Scientist: The target is restriction endonuclease subunit S from Candidatus Saccharibacteria, with this sequence: MKKALSDICYYVSDKIPVKQVRLDDYVSTENLLQNRGGLSVASKLPPSGKVTAFQAGDALVSNIRPYFKKIWLADRSGGASNDVLVFRKLNDNICEKYLYYILADDRFFAFSTASASGSKMPRGDKSQIMNYPVKLPPLEVQKKITDILSSLDEKIELNRRMNETLEQLGQALFRHYFVDKTKQSNGNIQTIPLGKKFHLKRGRSLQARDMICGDTPVISGGLKPAGFHNEANTTAPVITISASGANAGFVSVWGEPVWSADSSYIDSTITKYVYTYYLFLKNKQKEIYDMQTGSGQPHIYPKHIELLEIADLSDCEFNGFEQRVRPLFDMIHENKKQIDYLSNIRDLLLPKLISGEIEV
The binder is a 76-residue minibinder, and its starting sequence is: DDDDEEYEDAIAKVAERLLEYIREYRDSDNSFFSLEQFLQALEMLYDLLKENGGDEEIVKKVKAEMAEYEKEIRKQ

This is the structural model for those sequences.
Amino acid sequence: MKKALSDICYYVSDKIPVKQVRLDDYVSTENLLQNRGGLSVASKLPPSGKVTAFQAGDALVSNIRPYFKKIWLADRSGGASNDVLVFRKLNDNICEKYLYYILADDRFFAFSTASASGSKMPRGDKSQIMNYPVKLPPLEVQKKITDILSSLDEKIELNRRMNETLEQLGQALFRHYFVDKTKQSNGNIQTIPLGKKFHLKRGRSLQARDMICGDTPVISGGLKPAGFHNEANTTAPVITISASGANAGFVSVWGEPVWSADSSYIDSTITKYVYTYYLFLKNKQKEIYDMQTGSGQPHIYPKHIELLEIADLSDCEFNGFEQRVRPLFDMIHENKKQIDYLSNIRDLLLPKLISGEIEV
Amino acid sequence: DDDDEEYEDAIAKVAERLLEYIREYRDSDNSFFSLEQFLQALEMLYDLLKENGGDEEIVKKVKAEMAEYEKEIRKQ
């Protein structure tokens, strides 16, 4: 007998007043992260009304643009907006983590996308989604599958949180030595435009059809690499700044050479103090976004970045700070490599374990 | 003043998070970070706390964790 998603779970329809929901426990399509990235903290609650009541063990899936693959396994209770589907197991024949991994599969998101209607913000069809075909092995097999996948996901999340904390430490160090000392100097330490220190270089266009198989990230206007190539046009470490699109001005740093395409860069051929300037630019990230020009296609030009003011400290002071934070960024880069490695393993295993191609 | 207190609070929050994550790494049998890397991060945090008059309780926790890593490194 064929099983459908409706045979193993249902949509939660219980409501609670939004006033009973803490901001940290509110879930909308905005704070669900793409590509199974989990949940971030919401920017605000709805001003009034009721939201779907969810509990620990529920799987929350954004129903807006299902190809964004926004899903979260709840570890607590809270409230979800109407555009978030809340799936709960129907009975004891399915474990909650196994339901989560069924819904986290690319095949589920493709099925939901195929059901979607609307041109700009397609929504999955709730009724059609419940027709998604599923295989339901015995509970002991479900637990073996989820133990493998969750151990990988737990290590990925641990490394992500560690990198957030290490970056926050770097920002605290930067604020202490550059921002607070400049403020406490009573004008003895002046600021200088960044363009008096160096000039940013522009990347070179590289279309997907011209990319040759390799491991070098290609950095364009998005938040993630556009692809991979066999060649770099930068020398590590390197800062990239997205040049165009909705995320124009997004500041990143890389411990490996990259191909800068639709981005500007500051690499080790331009300055010895890449991590120091990264922390400076990241401290200015909101200001950089505010510099976007162009109503239809936002852009950030190197000349705008070069106008940003930095404390005019000595070369000795820049060098001292750079040497102090370098081990911190070494840890950050190693964590990024481990996240990529574990993510690749998880992505290879998930569909094969759920389909039964790999037996446990 | 007020800016200094806000900054000290931010450092204290970073310290609590880093200690929590380091403990989680120890509990998870994490083999891809060296003991020396964890010690370096703790030393940076300790120096920052000392220079900014950090809360005595957090300073004590960081120092205790550093001592644990130093012992583990000597066993190698």

Colleague: Everything here is computed, not measured: models generated the interfaces, and the effects on binding are predictions scored from them.

Scientist: The first variant carries the swaps Y25A, F32L and F33Y. In the reference, here the starting design, Y25 packs on the target's L158 and M162 and hydrogen-bonds to its N159. F32 packs on the target's N159 and Q338, and F33 on its M331, E334 and N335. Does the trio give the binder better predicted affinity than the reference has?

Colleague: No, poorer affinity is predicted. The model offers no placement reliable enough to read new contacts from. Y25A removes a whole ring, so lost contact area may contribute, but the three swaps can't be separated. The reference stays.

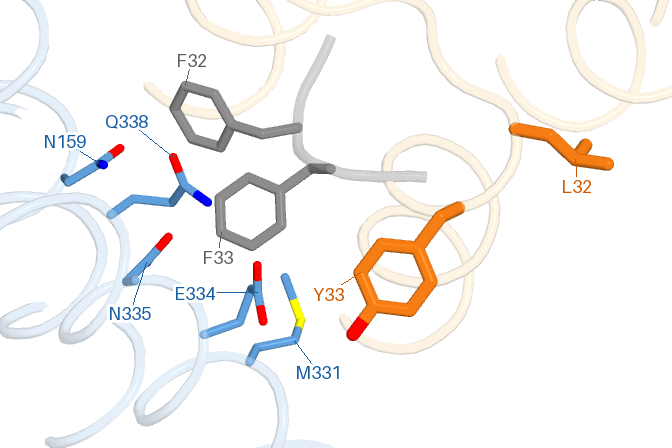
F33Y and F32L laid onto the earlier pose, old side chains gray, new ones orange, and the target's N159, M331, E334, N335 and Q338 blue. Each close-up shows one of several predicted models, with close polar atoms joined by dashes; the text goes by what most predictions agree on, which may be fewer bonds.

Scientist: Next, F33Y comes with Q40L. F33 has the contacts just described, and Q40 packs on the target's P327. True or false: this variant changes predicted binding very little compared with the reference?

Colleague: False; binding is predicted to deteriorate. Again the pose is too uncertain to say what Y33 or L40 touches. F33Y adds a polar hydroxyl to a ring that packs partly on greasy M331, which may be unwelcome. Q40L's share is unknown, and the reference is unchanged.

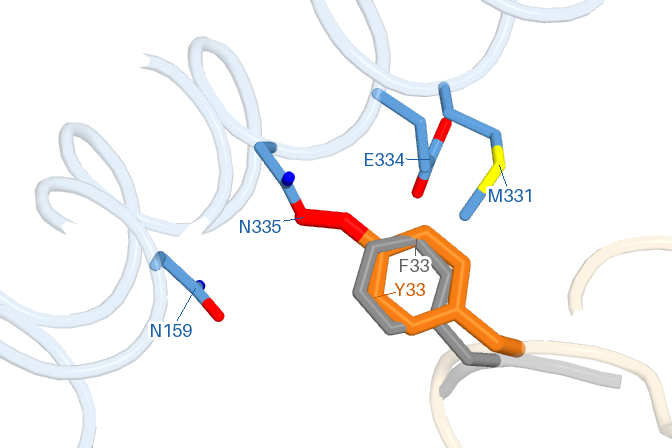
Close-up of F33Y with the target's N159, M331, E334 and N335.

Scientist: Now D3Y and Y21W. D3 forms a salt bridge with the target's K183, while Y21 packs on its R161, M162 and T165. Would this variant be expected to bind less well than the reference?

Colleague: Yes, less well, by the prediction. Neither new side chain has a trustworthy position. Tryptophan is bulkier than tyrosine and may fit poorly at 21, but the contacts don't settle it. The reference holds.

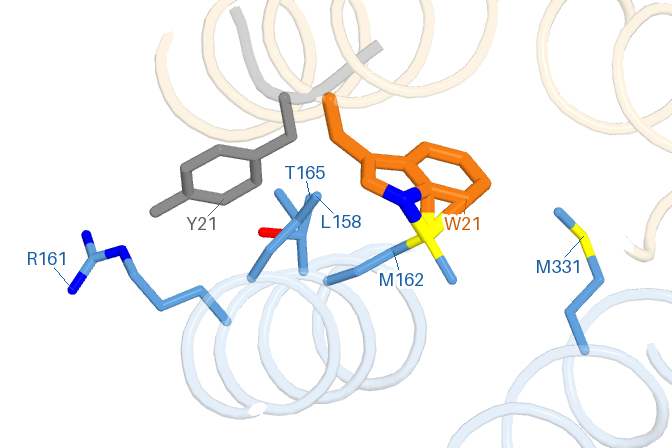
Close-up of Y21W with the target's L158, R161, M162, T165 and M331.

Scientist: The next variant has D4R and L48I. D4 makes no steady contact, and L48 packs on the target's A172, L173 and H176. Does it have better predicted affinity than the reference?

Colleague: No, about equal affinity is predicted, so the reference remains. R4 touches nothing steadily either. I48 packs on the target's L169 and L173. Elsewhere, F32 gains the target's Y341 and L342, while Y7 loses its hydrogen bond to the backbone of A172. Isoleucine is as greasy as leucine and about the same size, which probably helps keep things level.

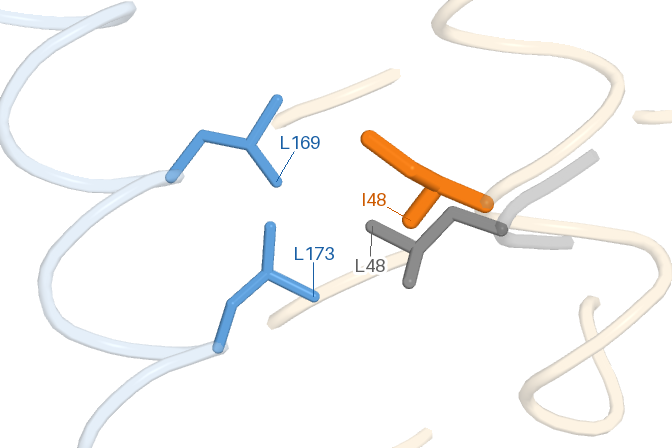
L48I, with the old binder laid onto the new pose, beside the target's L169 and L173.

Scientist: Then Y7F, Y25L and F33L together. Y7 packs on the target's A172, R175 and H176 and hydrogen-bonds to the backbone of A172. Y25 and F33 have the contacts given for the first variant. True or false: predicted binding barely moves from the reference?

Colleague: False; it is predicted to deteriorate. No dependable new contacts emerge. Each swap removes a hydroxyl, a ring or both, so lost polar contact and lost area are both possible causes, and the trio can't tell them apart. The reference stands.

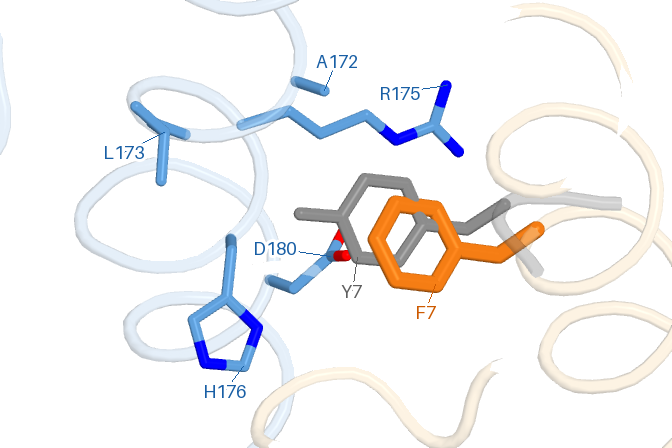
Y7F laid onto the earlier pose, with the target's A172, L173, R175, H176 and D180.

Scientist: Positions 3 and 21 come up again, this time as D3L and Y21D. That gives up D3's salt bridge with the target's K183 and Y21's packing on its R161, M162 and T165. Would this variant be predicted to bind less well than the reference?

Colleague: No, it is predicted to bind far better, and it becomes the new reference, carrying D3L and Y21D. L3 packs on the target's D180 and Q184, and D21 hydrogen-bonds to its T165. The pose shifts: I11 gains the target's L169, V14 gains T165, and N30 hydrogen-bonds to the backbone of S151. An acid near the positive R161 probably suits this patch, though neither swap can claim the gain alone.

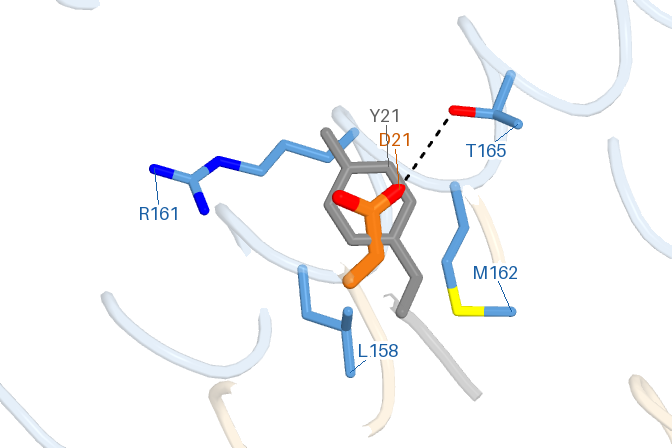
Close-up of Y21D with the target's L158, R161, M162 and T165.

Scientist: On that reference, take E24R, S28V and N52E. E24 forms a salt bridge with the target's R161, and S28 has no steady contact. N52 packs on the target's L173, Y177 and R324 and hydrogen-bonds to the last two. Does the variant gain predicted affinity over the reference?

Colleague: No, poorer affinity is predicted, so the reference is kept. R24 now sits near the like-charged R161, and V28 only grazes the target's E154. E52 keeps the packing and the hydrogen bond to Y177, and forms a salt bridge with R324. The likeliest cost is the repulsion at R161, though the swaps came together.

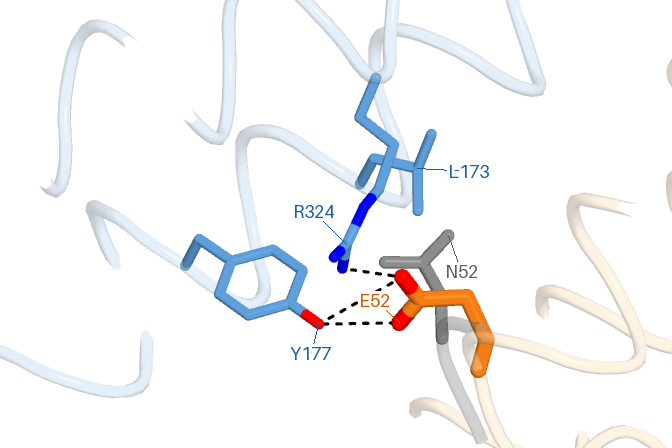
Close-up of N52E with the target's L173, Y177 and R324.

Scientist: Now L3F, L45I and L48K. L3 packs on the target's D180 and Q184, L45 makes only slight contact with its L169, and L48 packs on its L328. True or false: the change in predicted binding is very small?

Colleague: False; binding is predicted to become far worse than the reference's. There is no reliable pose to inspect. L48K puts a charge where a greasy side chain packs on leucine, a plausible part of the loss. The reference stays put.

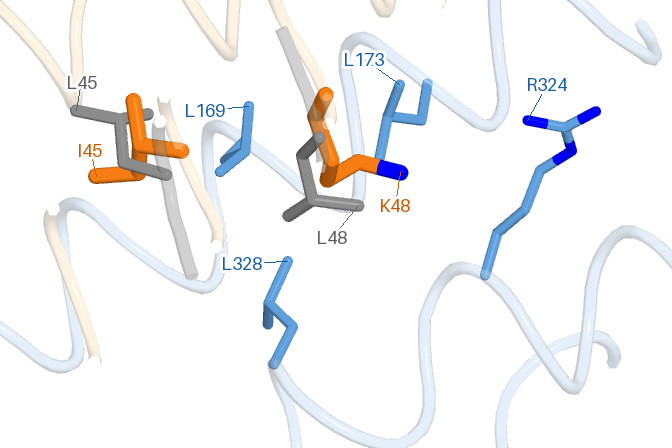
L48K and L45I laid onto the earlier pose, with the target's L169, L173, R324 and L328.

Scientist: N52E returns, now with Q37M. Q37 hydrogen-bonds to the target's K155 and Q338, and N52 has its contacts with L173, Y177 and R324. Would this variant be expected to bind less well than the reference?

Colleague: Yes, far less well, on the prediction. M37 packs on the target's M331 and E334, and E52 keeps only Y177. The pose shifts, costing I11 its contact with the target's L169 and N30 its contacts with S151. Methionine can't replace glutamine's side-chain hydrogen bonds, which may matter here. Nothing is carried forward.

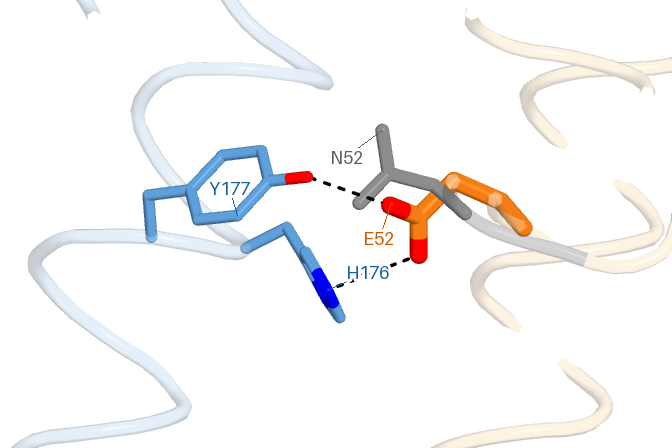
N52E, with the old binder laid onto the new pose, beside the target's H176 and Y177.

Scientist: What about E24D with N52P? E24 holds the salt bridge with the target's R161, and N52 has the same contacts as before. Does this pair improve predicted affinity over the reference?

Colleague: No, about equal affinity is predicted, and the reference remains. D24 keeps the salt bridge and packs on the target's L158, while P52 touches nothing steadily. The pose shifts: D21 gains a salt bridge with R161, but L3 loses D180 and Q184. Keeping a negative charge at 24 probably helps hold binding level, and N52's contacts look expendable in this pairing.

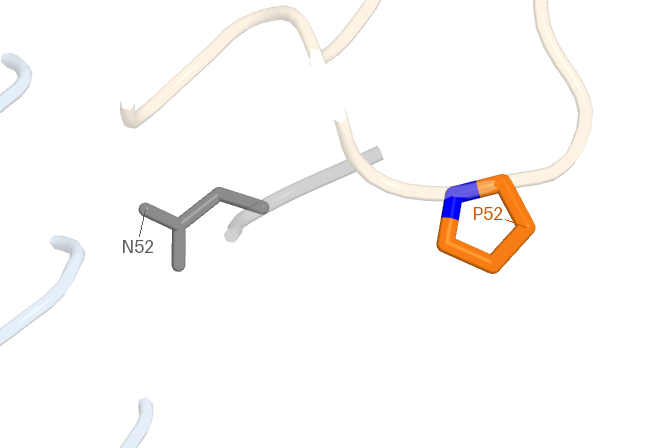
Close-up of N52P, with the old binder laid onto the new pose and no target residue near enough to draw.

Scientist: Next, D21L and N30M. D21 hydrogen-bonds to the target's T165. N30 hydrogen-bonds to the backbone of S151 and to E154, and packs on S151. True or false: predicted binding hardly differs from the reference's?

Colleague: False; it is predicted to deteriorate, so the reference holds. L21 packs on the target's R161, M162 and T165, and M30 on its K155. Leucine gains packing but has no charge to offer R161, a likely drawback. N30M may add to the loss.

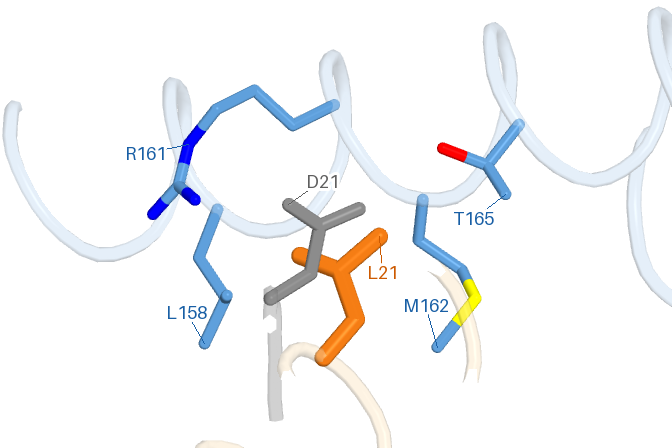
Close-up of D21L with the target's L158, R161, M162 and T165.

Scientist: Now Y7L, D21M and F32E. Y7 packs on the target's A172, L173 and H176, and D21 hydrogen-bonds to T165. F32 packs on S151, L152, K155 and L342. Would the variant be predicted to bind less well than the reference?

Colleague: Yes, far less well. The model finds no pose worth trusting, so the new contacts are unknown. F32E puts a charge where a ring packs partly on two target leucines, which could be costly, but all three swaps share the result. The reference is unchanged.

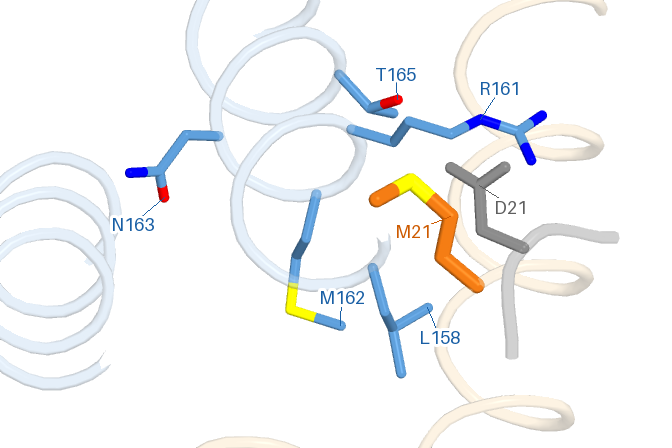
Close-up of D21M with the target's L158, R161, M162, N163 and T165.

Scientist: E24R comes back with M44Y. E24 pairs with the target's R161, and M44 packs on its P327, L328 and M331. Does that raise predicted affinity above the reference's?

Colleague: No, about equal affinity is predicted, so neither swap is kept. R24 again sits close to R161. Y44 keeps M44's contacts, adds packing on the target's L169, and hydrogen-bonds to the backbone of R324. Those additions may offset the crowded positive charges.

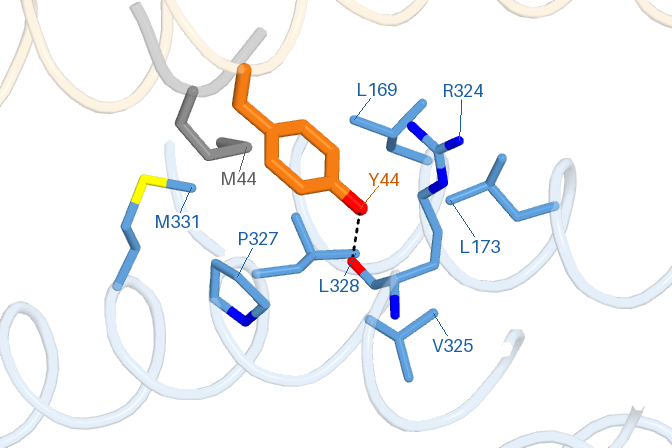
Close-up of M44Y with the target's L169, L173, R324, V325, P327, L328 and M331.

Scientist: The next variant has D4E, Y7N and Y25L. D4 only brushes the target's Q184, Y7 packs on A172, L173 and H176, and Y25 packs on E154 and L158. True or false: this changes predicted binding very little?

Colleague: False; binding is predicted to improve. The new reference adds these three swaps to D3L and Y21D. E4 still only brushes Q184, N7 hydrogen-bonds to the target's D180, and L25 packs on L158, N159 and M162. The pose shifts, and D21 gains a salt bridge with R161. Greasy L25 probably suits L158 and M162, but Y25L was also in a losing trio earlier, so its value may depend on its company.

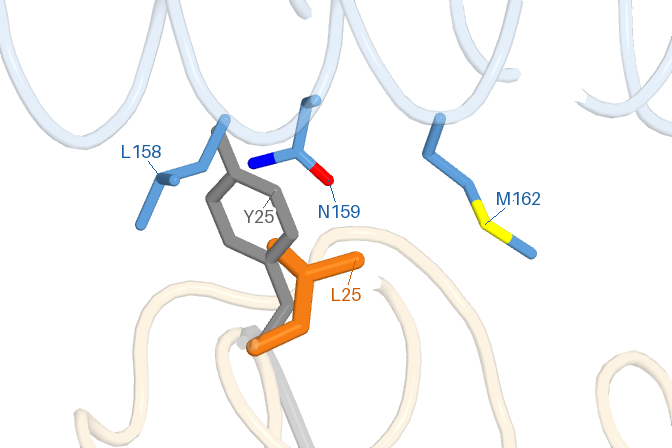
Y25L, with the old binder laid onto the new pose, beside the target's L158, N159 and M162.

Scientist: On this reference, L45F and L48N. L45 packs on the target's L169, and L48 on its A172, L173 and H176. Would the variant be expected to bind less well?

Colleague: Yes, far less well, by the prediction. No new contacts can be read with confidence. L48N puts a polar side chain against A172 and L173, which probably hurts, while L45F's part is unresolved. The reference stays.

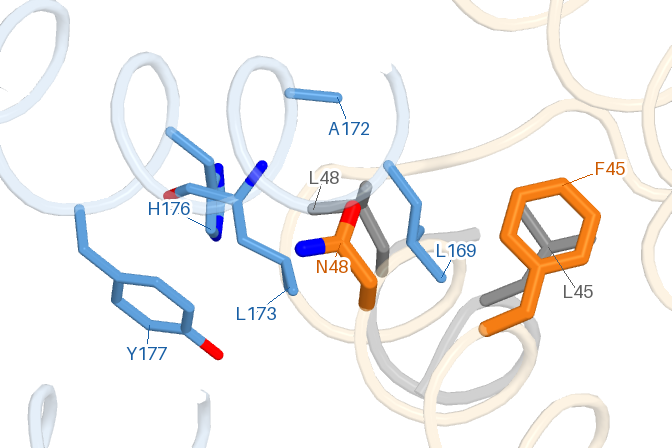
L48N and L45F laid onto the earlier pose, with the target's L169, A172, L173, H176 and Y177.

Scientist: Then A10E with F33Y. A10 just grazes the target's R175, and F33 now packs on M162, L166, M331 and N335. Does the pair have better predicted affinity than the reference?

Colleague: No, far poorer affinity is predicted, and the reference is kept. E10 does form a salt bridge with R175. Y33 hydrogen-bonds to the target's N159 and N335 but packs only on N335. Swapping greasy packing for polar contact is probably a bad trade here.

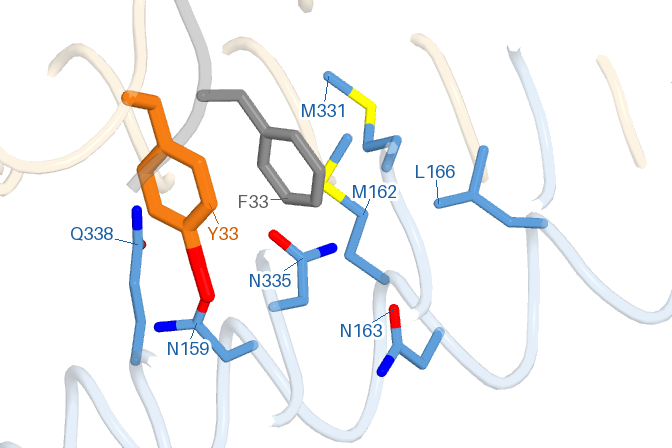
Close-up of F33Y with the target's N159, M162, N163, L166, M331, N335 and Q338.

Scientist: And N7L, I11L and F33Y? N7 hydrogen-bonds to the target's D180, I11 barely meets A172, and F33 packs as just described. True or false: predicted binding stays close to the reference's?

Colleague: False; it is predicted to become far worse. The pose is too unsure to give new contacts. Leucine at 7 can't hydrogen-bond to D180 through its side chain, a possible factor alongside F33Y. The reference survives.

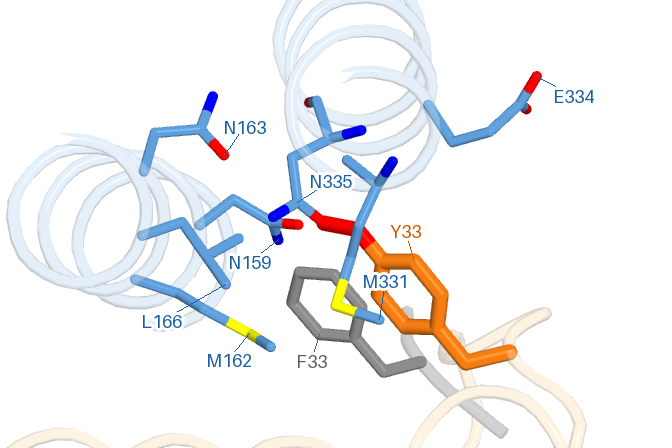
Close-up of F33Y with the target's N159, M162, N163, L166, M331, E334 and N335.

Scientist: Which design is best overall?

Colleague: The one carrying D3L, D4E, Y7N, Y21D and Y25L, predicted to bind far better than the starting design. Its sequence is: DDLEEENEDAIAKVAERLLEDIRELRDSDNSFFSLEQFLQALEMLYDLLKENGGDEEIVKKVKAEMAEYEKEIRKQ

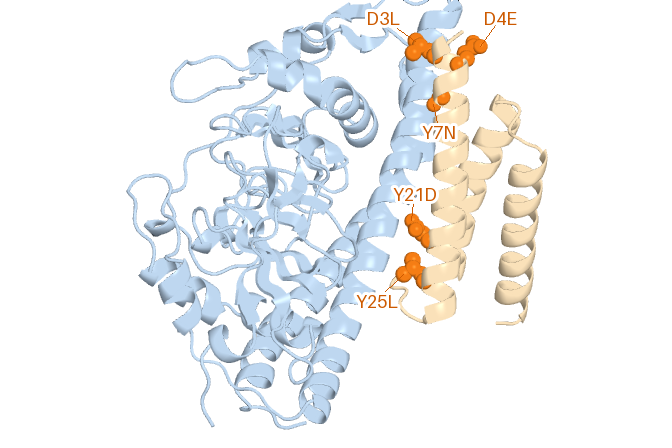
The whole final complex, target pale blue and binder pale orange, with side chains that differ from the start as orange spheres.

Scientist: So what does this target want from a binder?

Colleague: The predictions favor acids facing the target's R161. D21 and E24 both pair with it in the final model. Tryptophan, leucine and methionine at 21 all appear in losing variants. At 24, aspartate held level, while arginine lost in one combination and held level in another, so a positive charge there is a risk, not a proven fault.

Around that charged spot, they favor greasy side chains. F33 packs on M162, L166 and M331, and every variant with tyrosine or leucine there is predicted to be worse, though always with other swaps. L25 covers L158 and M162. F32 reaches I339 and L342, and replacing it with leucine or glutamate went with losses.

On the second helix, L45 and L48 face L169, A172 and L173. Isoleucine at 48 was tolerated; lysine and asparagine came with large losses, each alongside a swap at 45. Position 44 accepts methionine or tyrosine.

Some polar contacts also seem worth keeping: Q37, which hydrogen-bonds to E334 in the final model, and N7 with D180. Position 52 looks more forgiving, since proline cost nothing visible, yet glutamate there appeared only in losing variants. Position 3 favors leucine over aspartate in the one pairing that helped, while tyrosine and phenylalanine came with losses. Most swaps were tested in company, so these are leanings to test one at a time.